The starting design is a 74-residue helical minibinder directed at an archaeal iron-binding zinc finger CDGSH type domain-containing protein.

Target sequence: MKEYSCDGLIVRWNPEKCIHAKECVNGLPQVFNHNSRPWINMQGASPAQIMKVIDRCPSGALSYQEKAPESSEKNASNERYASIKVVKNGPLLVEGDCRLFNSDGNEMAEGAFALCRCGASRKKPFCDGSHIKITFDDTK

Starting binder sequence: SLSEAERAYIAMRFYMAFKYDNMDDLMELKKKDPEKYARIRAKGKEVRERMRRGEDPKKAMKELYAAWEEIKRQ

Backbone model:
């Protein structure tokens, strides 16, 4: 039994049961390539694509086990969702893994930031405290 | 005393001042050295959590600025 792994996925191959491996893996040659060593390149496709191809294989020579990275599963459940909290008469507070992109599609910020709701910020889209100066009232 | 929600807002205001002044450098660091970027990002999160728990924002932010200057020298 041989194992091949990437972040979040273990693929196991039993060469003694290998009957249909070529037929099953023809759809992902960048992962399953008999001309390379190791012949299973876990970086050749997403874990989802790899699992989908293995699910099509009836022989049992290939199997997989999903796993979380060791300590990150605990942290991932706490950080699975980014949060957006509305400050009364103020900005949106964004916490967690969040990426902000401008209208051209370029990333302009990552992680925690505060977004203007009042329209008066001189540093849009970010809050700069102007909501206090204009006495922003979010009920209007 | 301030509510937890008020402390969270204040923590974010101090952090955004840091981010805004350093936004381009932080995004460049993310591309060039993701490990250093992860370190300064983790320090930013730690500092915000300390402020949310009631630590003086100016004192907490001094540590973030010091960590940033150290990373820039490396």

All structures and outcomes described here are computed, and none rests on a binding measurement.

The binder lays its first helix across strands and loops of the target. Binder Y9, M12, M16, Y20 and M23 cover a largely hydrophobic surface that includes target V87, P91, L93, F113 and F126. Beside it, binder K30 and the second-helix residues R41, R48 and R52 form salt bridges with an acidic border made up of target E95, D97, E107 and E110. Each round makes replacements in the current lead, the best design up to that point.

## Round 1: M16I

Binder M16, in the middle of the first helix, rests against target F113 and F126. After M16I, the predicted affinity is much lower, and the variant cannot be placed reliably on the target. Isoleucine branches close to the backbone and probably lacks the reach and flexibility that let methionine fit against these rings.

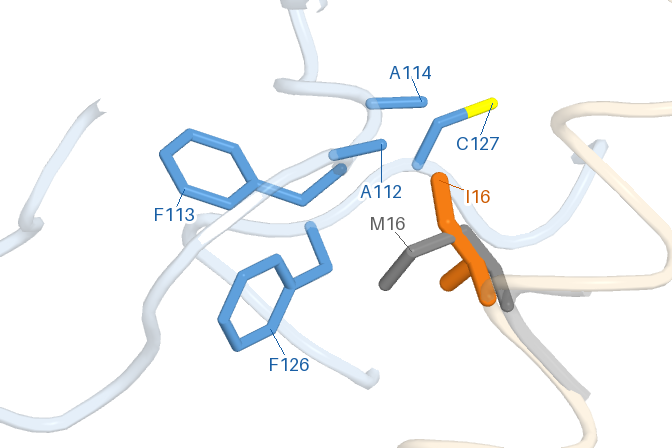
M16I laid onto the earlier pose near target F113, A114 and F126, with the old side chain in gray, the new one in orange and target residues in blue. In every panel, a dashed line is a polar contact in that particular model; the text follows the consensus of the predictions, so the two can differ.

## Round 2: R13M

Binder R13, in the first helix, only grazes target D128, G129 and I132. The R13M variant's predicted affinity increases, and it becomes the current lead. M13 packs against target C127, while binder M16 gains contact with target A114. A flexible, uncharged side chain seems better suited to this edge of the hydrophobic surface.

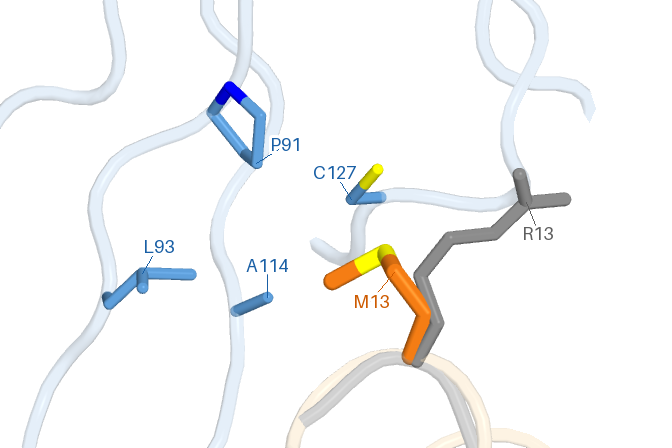
R13M near target P91, L93, A114 and C127, with the old binder laid onto the new pose.

## Round 3: Y15M+M27V

In the first helix, binder Y15 touches target A112, and binder M27 lies along target E107, M108 and A109. The binder bearing Y15M+M27V is predicted to underperform the current lead by a wide margin. No dependable complex emerges. Losing the aromatic ring or shortening the methionine could each weaken packing, but their effects cannot be separated.

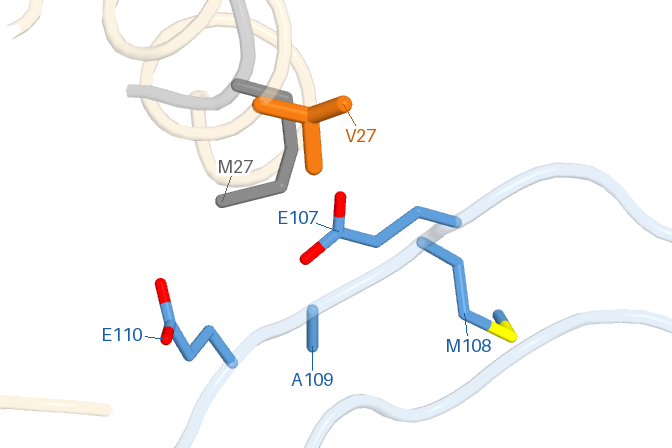
M27V laid onto the earlier pose beside target E107, M108, A109 and E110.

## Round 4: K19R+D21K

Binder K19 hydrogen-bonds to the backbone of target E110 and A112, whereas D21, on the same helix, makes no lasting target contact. In the model, K19R+D21K seems strongly unfavorable to binding. R19 keeps the backbone bonds and K21 stays clear of the target, but binder M16, M23 and M27 lose their contacts with target A114, A109 and M108, respectively. This looser packing may outweigh a new salt bridge from binder R41 to target E110.

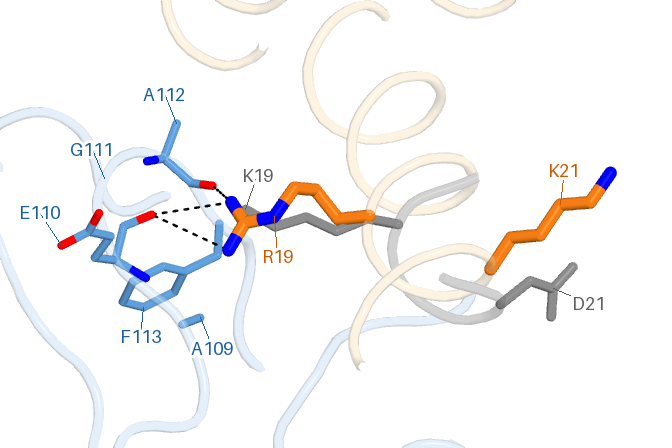
K19R+D21K, shown with target A109 through F113.

## Round 5: K19L+D21K

The backbone-bonding binder K19 now becomes leucine, again alongside lysine at the noncontacting position 21. Our model suggests that K19L+D21K enhances recognition of the target, and both replacements are carried forward.

L19 gives up the hydrogen bonds and only brushes target A109, A112, F113 and F126. Binder M12, M23 and R41 also lose contacts, so the contacts alone do not explain the gain. Because the previous variant shares D21K, leucine is evidently preferred to arginine, perhaps owing to the nonpolar surroundings.

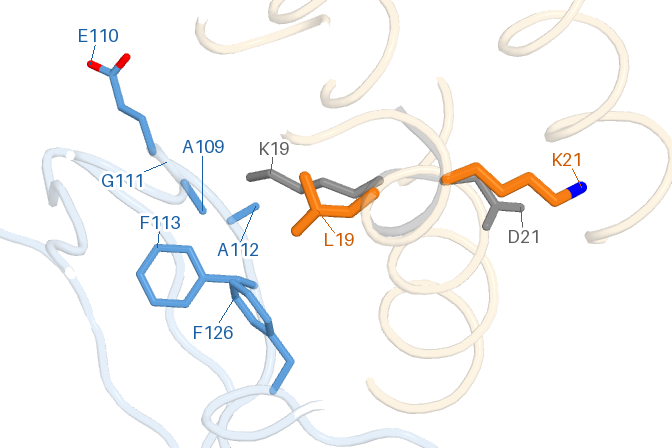
K19L+D21K, shown with target A109, E110, A112, F113 and F126.

## Round 6: R52E

Binder R52, in the second helix, forms a salt bridge with target E95. After R52E, the computed affinity is far lower, and the binding arrangement becomes uncertain. The replacement would bring a carboxylate toward an acidic residue, making repulsion a likely cause.

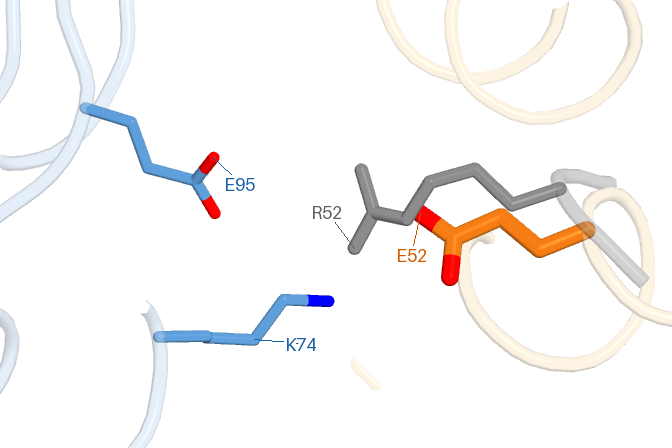
R52E, shown with target K74 and E95.

## Round 7: A8R

Binder A8 sits early in the first helix, without a steady partner on the target. The A8R variant's predicted affinity is roughly maintained, and the current lead is kept. R8 forms a salt bridge with target E95, which binder M12 also touches again. However, R8 lies against the positively charged target K85, so attraction and repulsion may cancel.

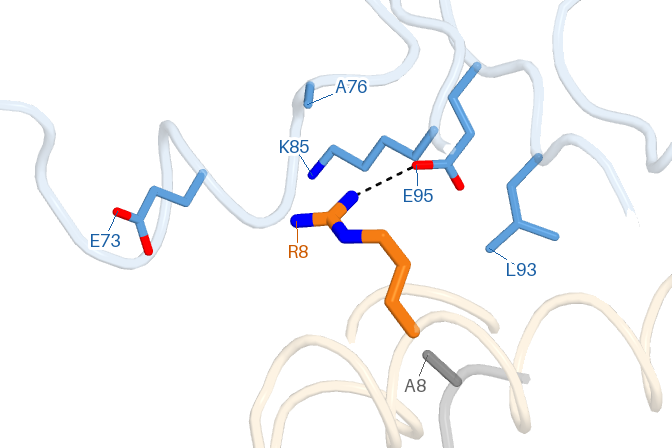
A8R, shown with target K85, L93 and E95.

## Round 8: Y9E+L19R

Binder Y9 packs against target V87, P91 and L93 and hydrogen-bonds to target H131, while binder L19 sits lightly near target F113 and F126. The binder bearing Y9E+L19R is predicted to fall far short of the current lead. E9 retains contact only with target V87, R19 bonds to the backbone of target A112, and binder Y37 loses its bond to target E110. Both replacements put charge near nonpolar surface, and either could be responsible.

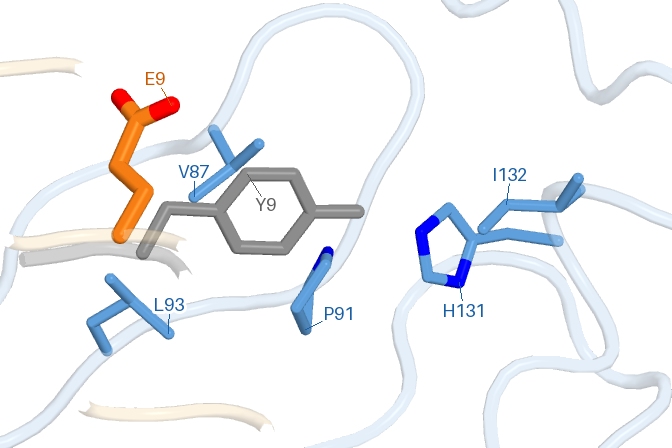
Y9E, shown with target V87, P91, L93 and H131.

## Round 9: M12F

Binder M12 reaches from the first helix to target L93, A112 and F113. Placed in the current lead, M12F appears highly unfavorable to predicted binding. F12 keeps these partners and adds target A114, so the contacts offer no clear explanation. A rigid ring may fit less comfortably than a pliable methionine.

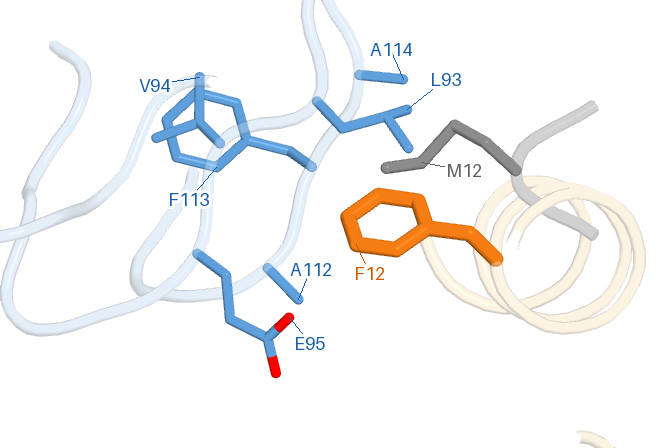
M12F, shown with target L93, A112, F113 and A114.

## Round 10: E28A

Binder E28 lies late in the first helix and has no persistent contact with the target. Our model suggests that E28A has little effect on recognition, and it is not retained. A28 also stays out of contact, consistent with a position outside the interface.

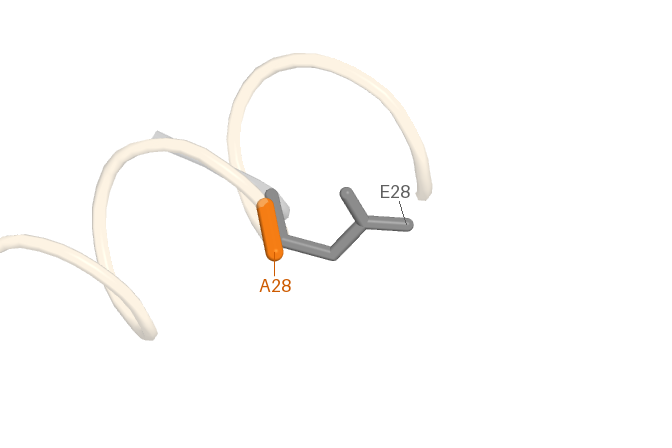
E28A, with no target residue near enough to be drawn.

## Round 11: M16L+M27E

Binder M16 contacts target F113, A114 and F126, and binder M27 contacts target E107, M108 and A109. After M16L+M27E, the expected affinity is much lower, with no well-defined complex. Leucine may fit the aromatic patch poorly, or glutamate may be repelled by target E107, but neither replacement is tested alone.

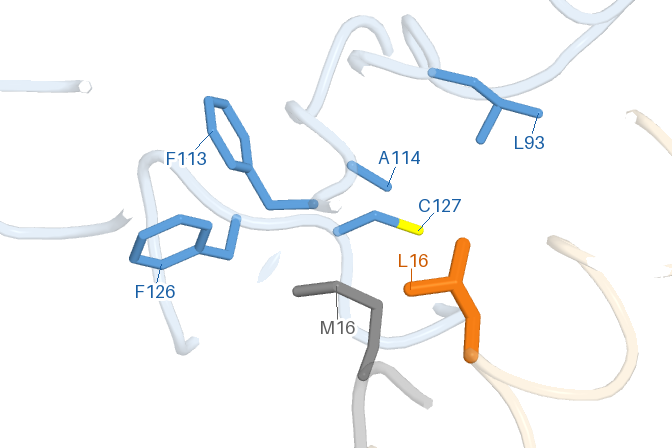
M16L, shown with target L93, F113, A114 and F126.

## Round 12: R41H

Binder R41, in the second helix, lies against target E110 and forms a salt bridge with it. The R41H variant's modelled affinity is about the same, so the current lead stands. H41 still touches target E110 and hydrogen-bonds to its backbone, while binder Y37 gains packing there. These contacts may compensate for the lost charge pair.

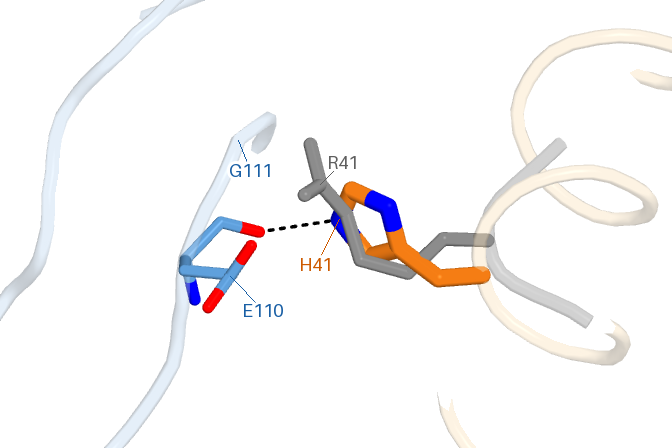
R41H, shown with target E110 and G111.

## Round 13: A17P

Binder A17 lies within the first helix and does not steadily touch the target. The binder bearing A17P is predicted to outperform the current lead, and takes its place.

P17 has no steady contact either, but binder Y9, L19 and M23 gain packing against target H131, F126 and M108, respectively, while binder Y15 leaves target A112. Proline usually disrupts helices because it lacks a backbone amide hydrogen. Here a small bend may seat the surrounding side chains better.

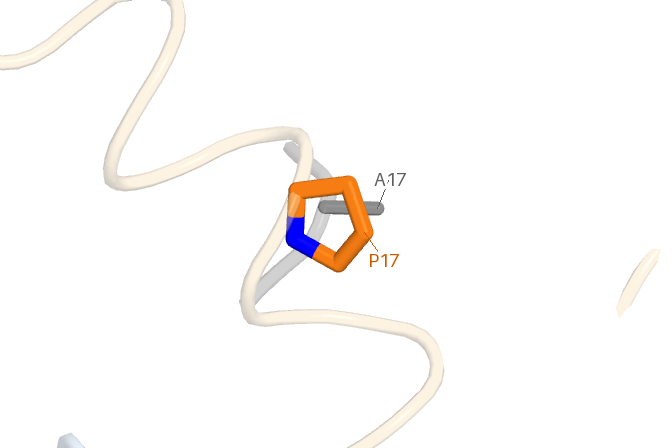
A17P, with no target residue within drawing distance.

## Round 14: L19K

Binder L19 now rests on target F113 and F126, and L19K restores the starting residue. In the current lead, this reversion seems very unfavorable to computed binding. The variant finds no convincing position on the target. With K21 unchanged, the result isolates the value of leucine in this background, probably as a nonpolar partner for the rings.

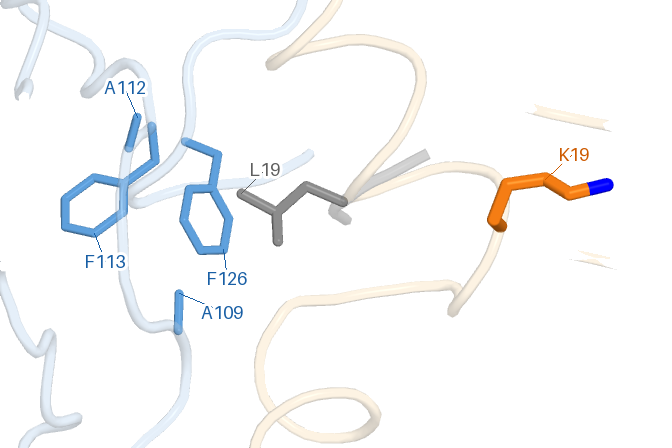
L19K laid onto the earlier pose near target A109, A112, F113 and F126.

## Round 15: R52A

Binder R52, still paired with target E95, is shortened to alanine. Our model suggests that R52A leaves recognition essentially unchanged, and the current lead keeps its arginine. A52 has no stable target contact, and binder Y9 loses its packing against target H131. The salt bridge thus appears dispensable, suggesting that the earlier R52E penalty comes mainly from the added negative charge.

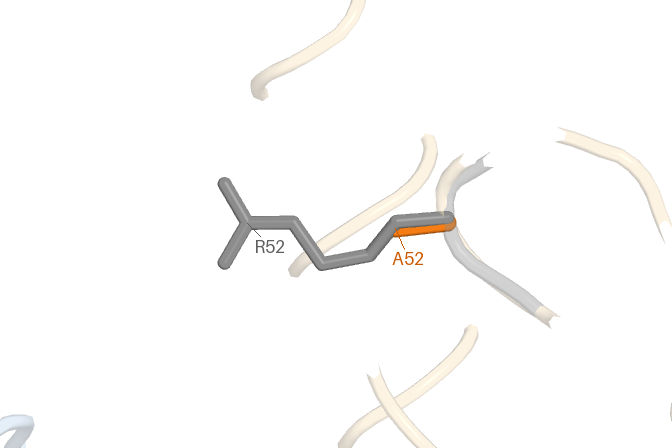
R52A, with the old binder laid onto the new pose and no target residue close enough to show.

## Round 16: M13F+K30H

Binder M13 touches target C127, while binder K30, late in the first helix, forms salt bridges with target E107 and E110 near the like-charged target R99. After M13F+K30H, the predicted affinity is sharply lower. F13 merely skims target G129 and I132, H30 offers only a hydrogen bond to target E110, and binder L19 loses its packing with target F126. Poorer packing and lost charge pairing could both contribute.

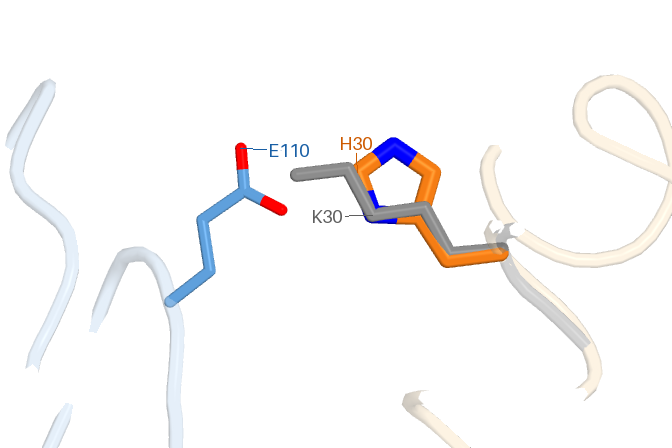
K30H beside target E110, with the old binder laid onto the new pose.

## Round 17: K30H

Binder K30, the partner of target E107 and E110, is now replaced alone. The K30H variant's predicted affinity decreases, though less than with M13F+K30H. Histidine, shorter and mostly neutral, scarcely reaches either glutamate, so the lost salt bridges are the likely cause. The comparison suggests that M13F adds a penalty of its own.

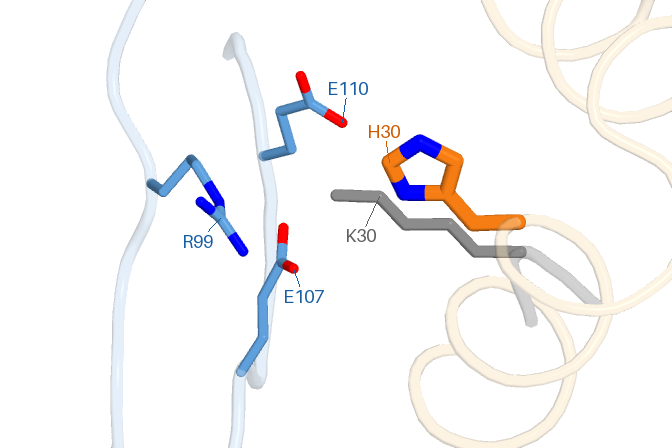
K30H, shown with target R99, E107 and E110.

## Round 18: L19H

Histidine next replaces binder L19, which lies against target F113 and F126. The binder bearing L19H is expected to underperform the current lead substantially. The binder shifts on the target, and H19 makes no sustained contact. As with lysine and arginine, a polar side chain seems a poor substitute for leucine here.

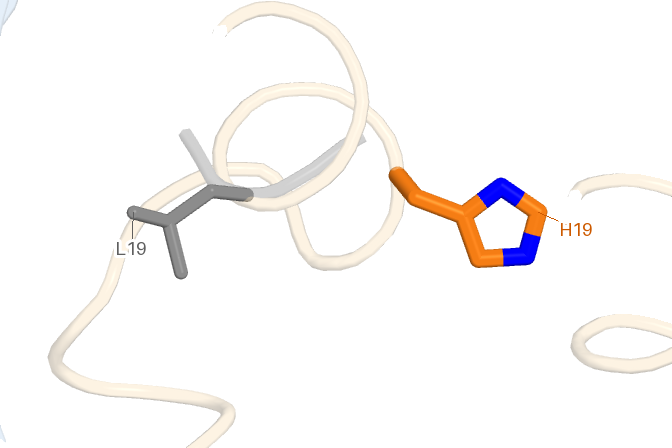
L19H, with the old binder laid onto the new pose and no target residue near enough to appear.

## Round 19: M12R+R41T

Binder M12 packs against target L93, A112 and F113, and binder R41 now forms salt bridges with target D97 and E110. In the model, M12R+R41T seems severely unfavorable to binding, and no reliable pose is obtained. Arginine would bring charge into a hydrophobic patch, while threonine cannot keep the salt bridges. The tolerance of R41H casts more suspicion on M12R, without isolating it.

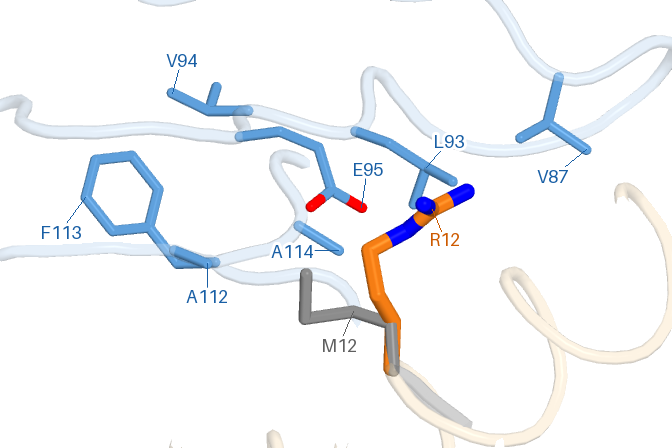
M12R laid onto the earlier pose near target L93, E95, A112 and F113.

## The final design and the target's preferences

The best design is the lead from round 13, which carries R13M+A17P+K19L+D21K. It is predicted to bind far better than the starting design, and its interface is modelled with confidence.

Final binder sequence: SLSEAERAYIAMMFYMPFLYKNMDDLMELKKKDPEKYARIRAKGKEVRERMRRGEDPKKAMKELYAAWEEIKRQ

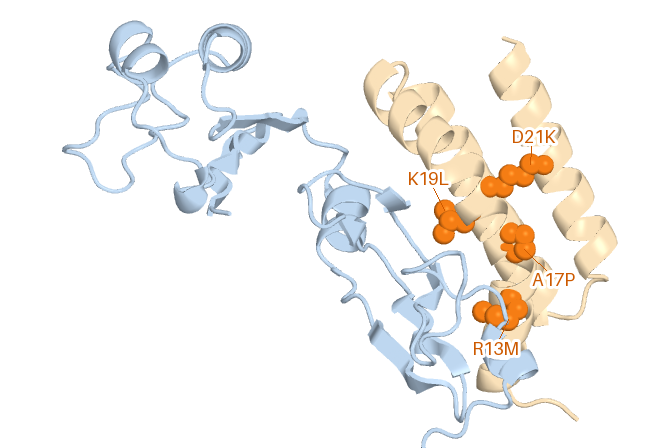
The final complex, with the target in pale blue, the binder in pale orange and the side chains that differ from the start as orange spheres.

The predictions favor a binder whose first helix presents a hydrophobic face to target L93, F113, F126 and C127. Flexible methionines suit binder positions 12, 13 and 16, and leucine suits position 19. Proline at 17 appears to help indirectly, whereas K21 has no demonstrated benefit of its own. Binder Y9 extends this face and hydrogen-bonds to target H131, and binder Y20, M23 and M27 add further packing, although none of these is tested alone.

At the target's acidic border, the predictions favor a positive side chain at binder position 30, where lysine reaches target E107 and E110. Binder Y37 and R41 also engage target E110, but the second helix seems more forgiving, accepting histidine at 41 or alanine at 52.

The models argue against phenylalanine at binder position 12 and probably 13, isoleucine at 16, polar or charged residues at 19, and negative charge at 52. Charge at positions 9, 12 and 27 is also suspect, though that evidence comes only from paired replacements. Overall, the predictions favor well-fitting nonpolar side chains at the center of the interface, with compatible charge along its edge.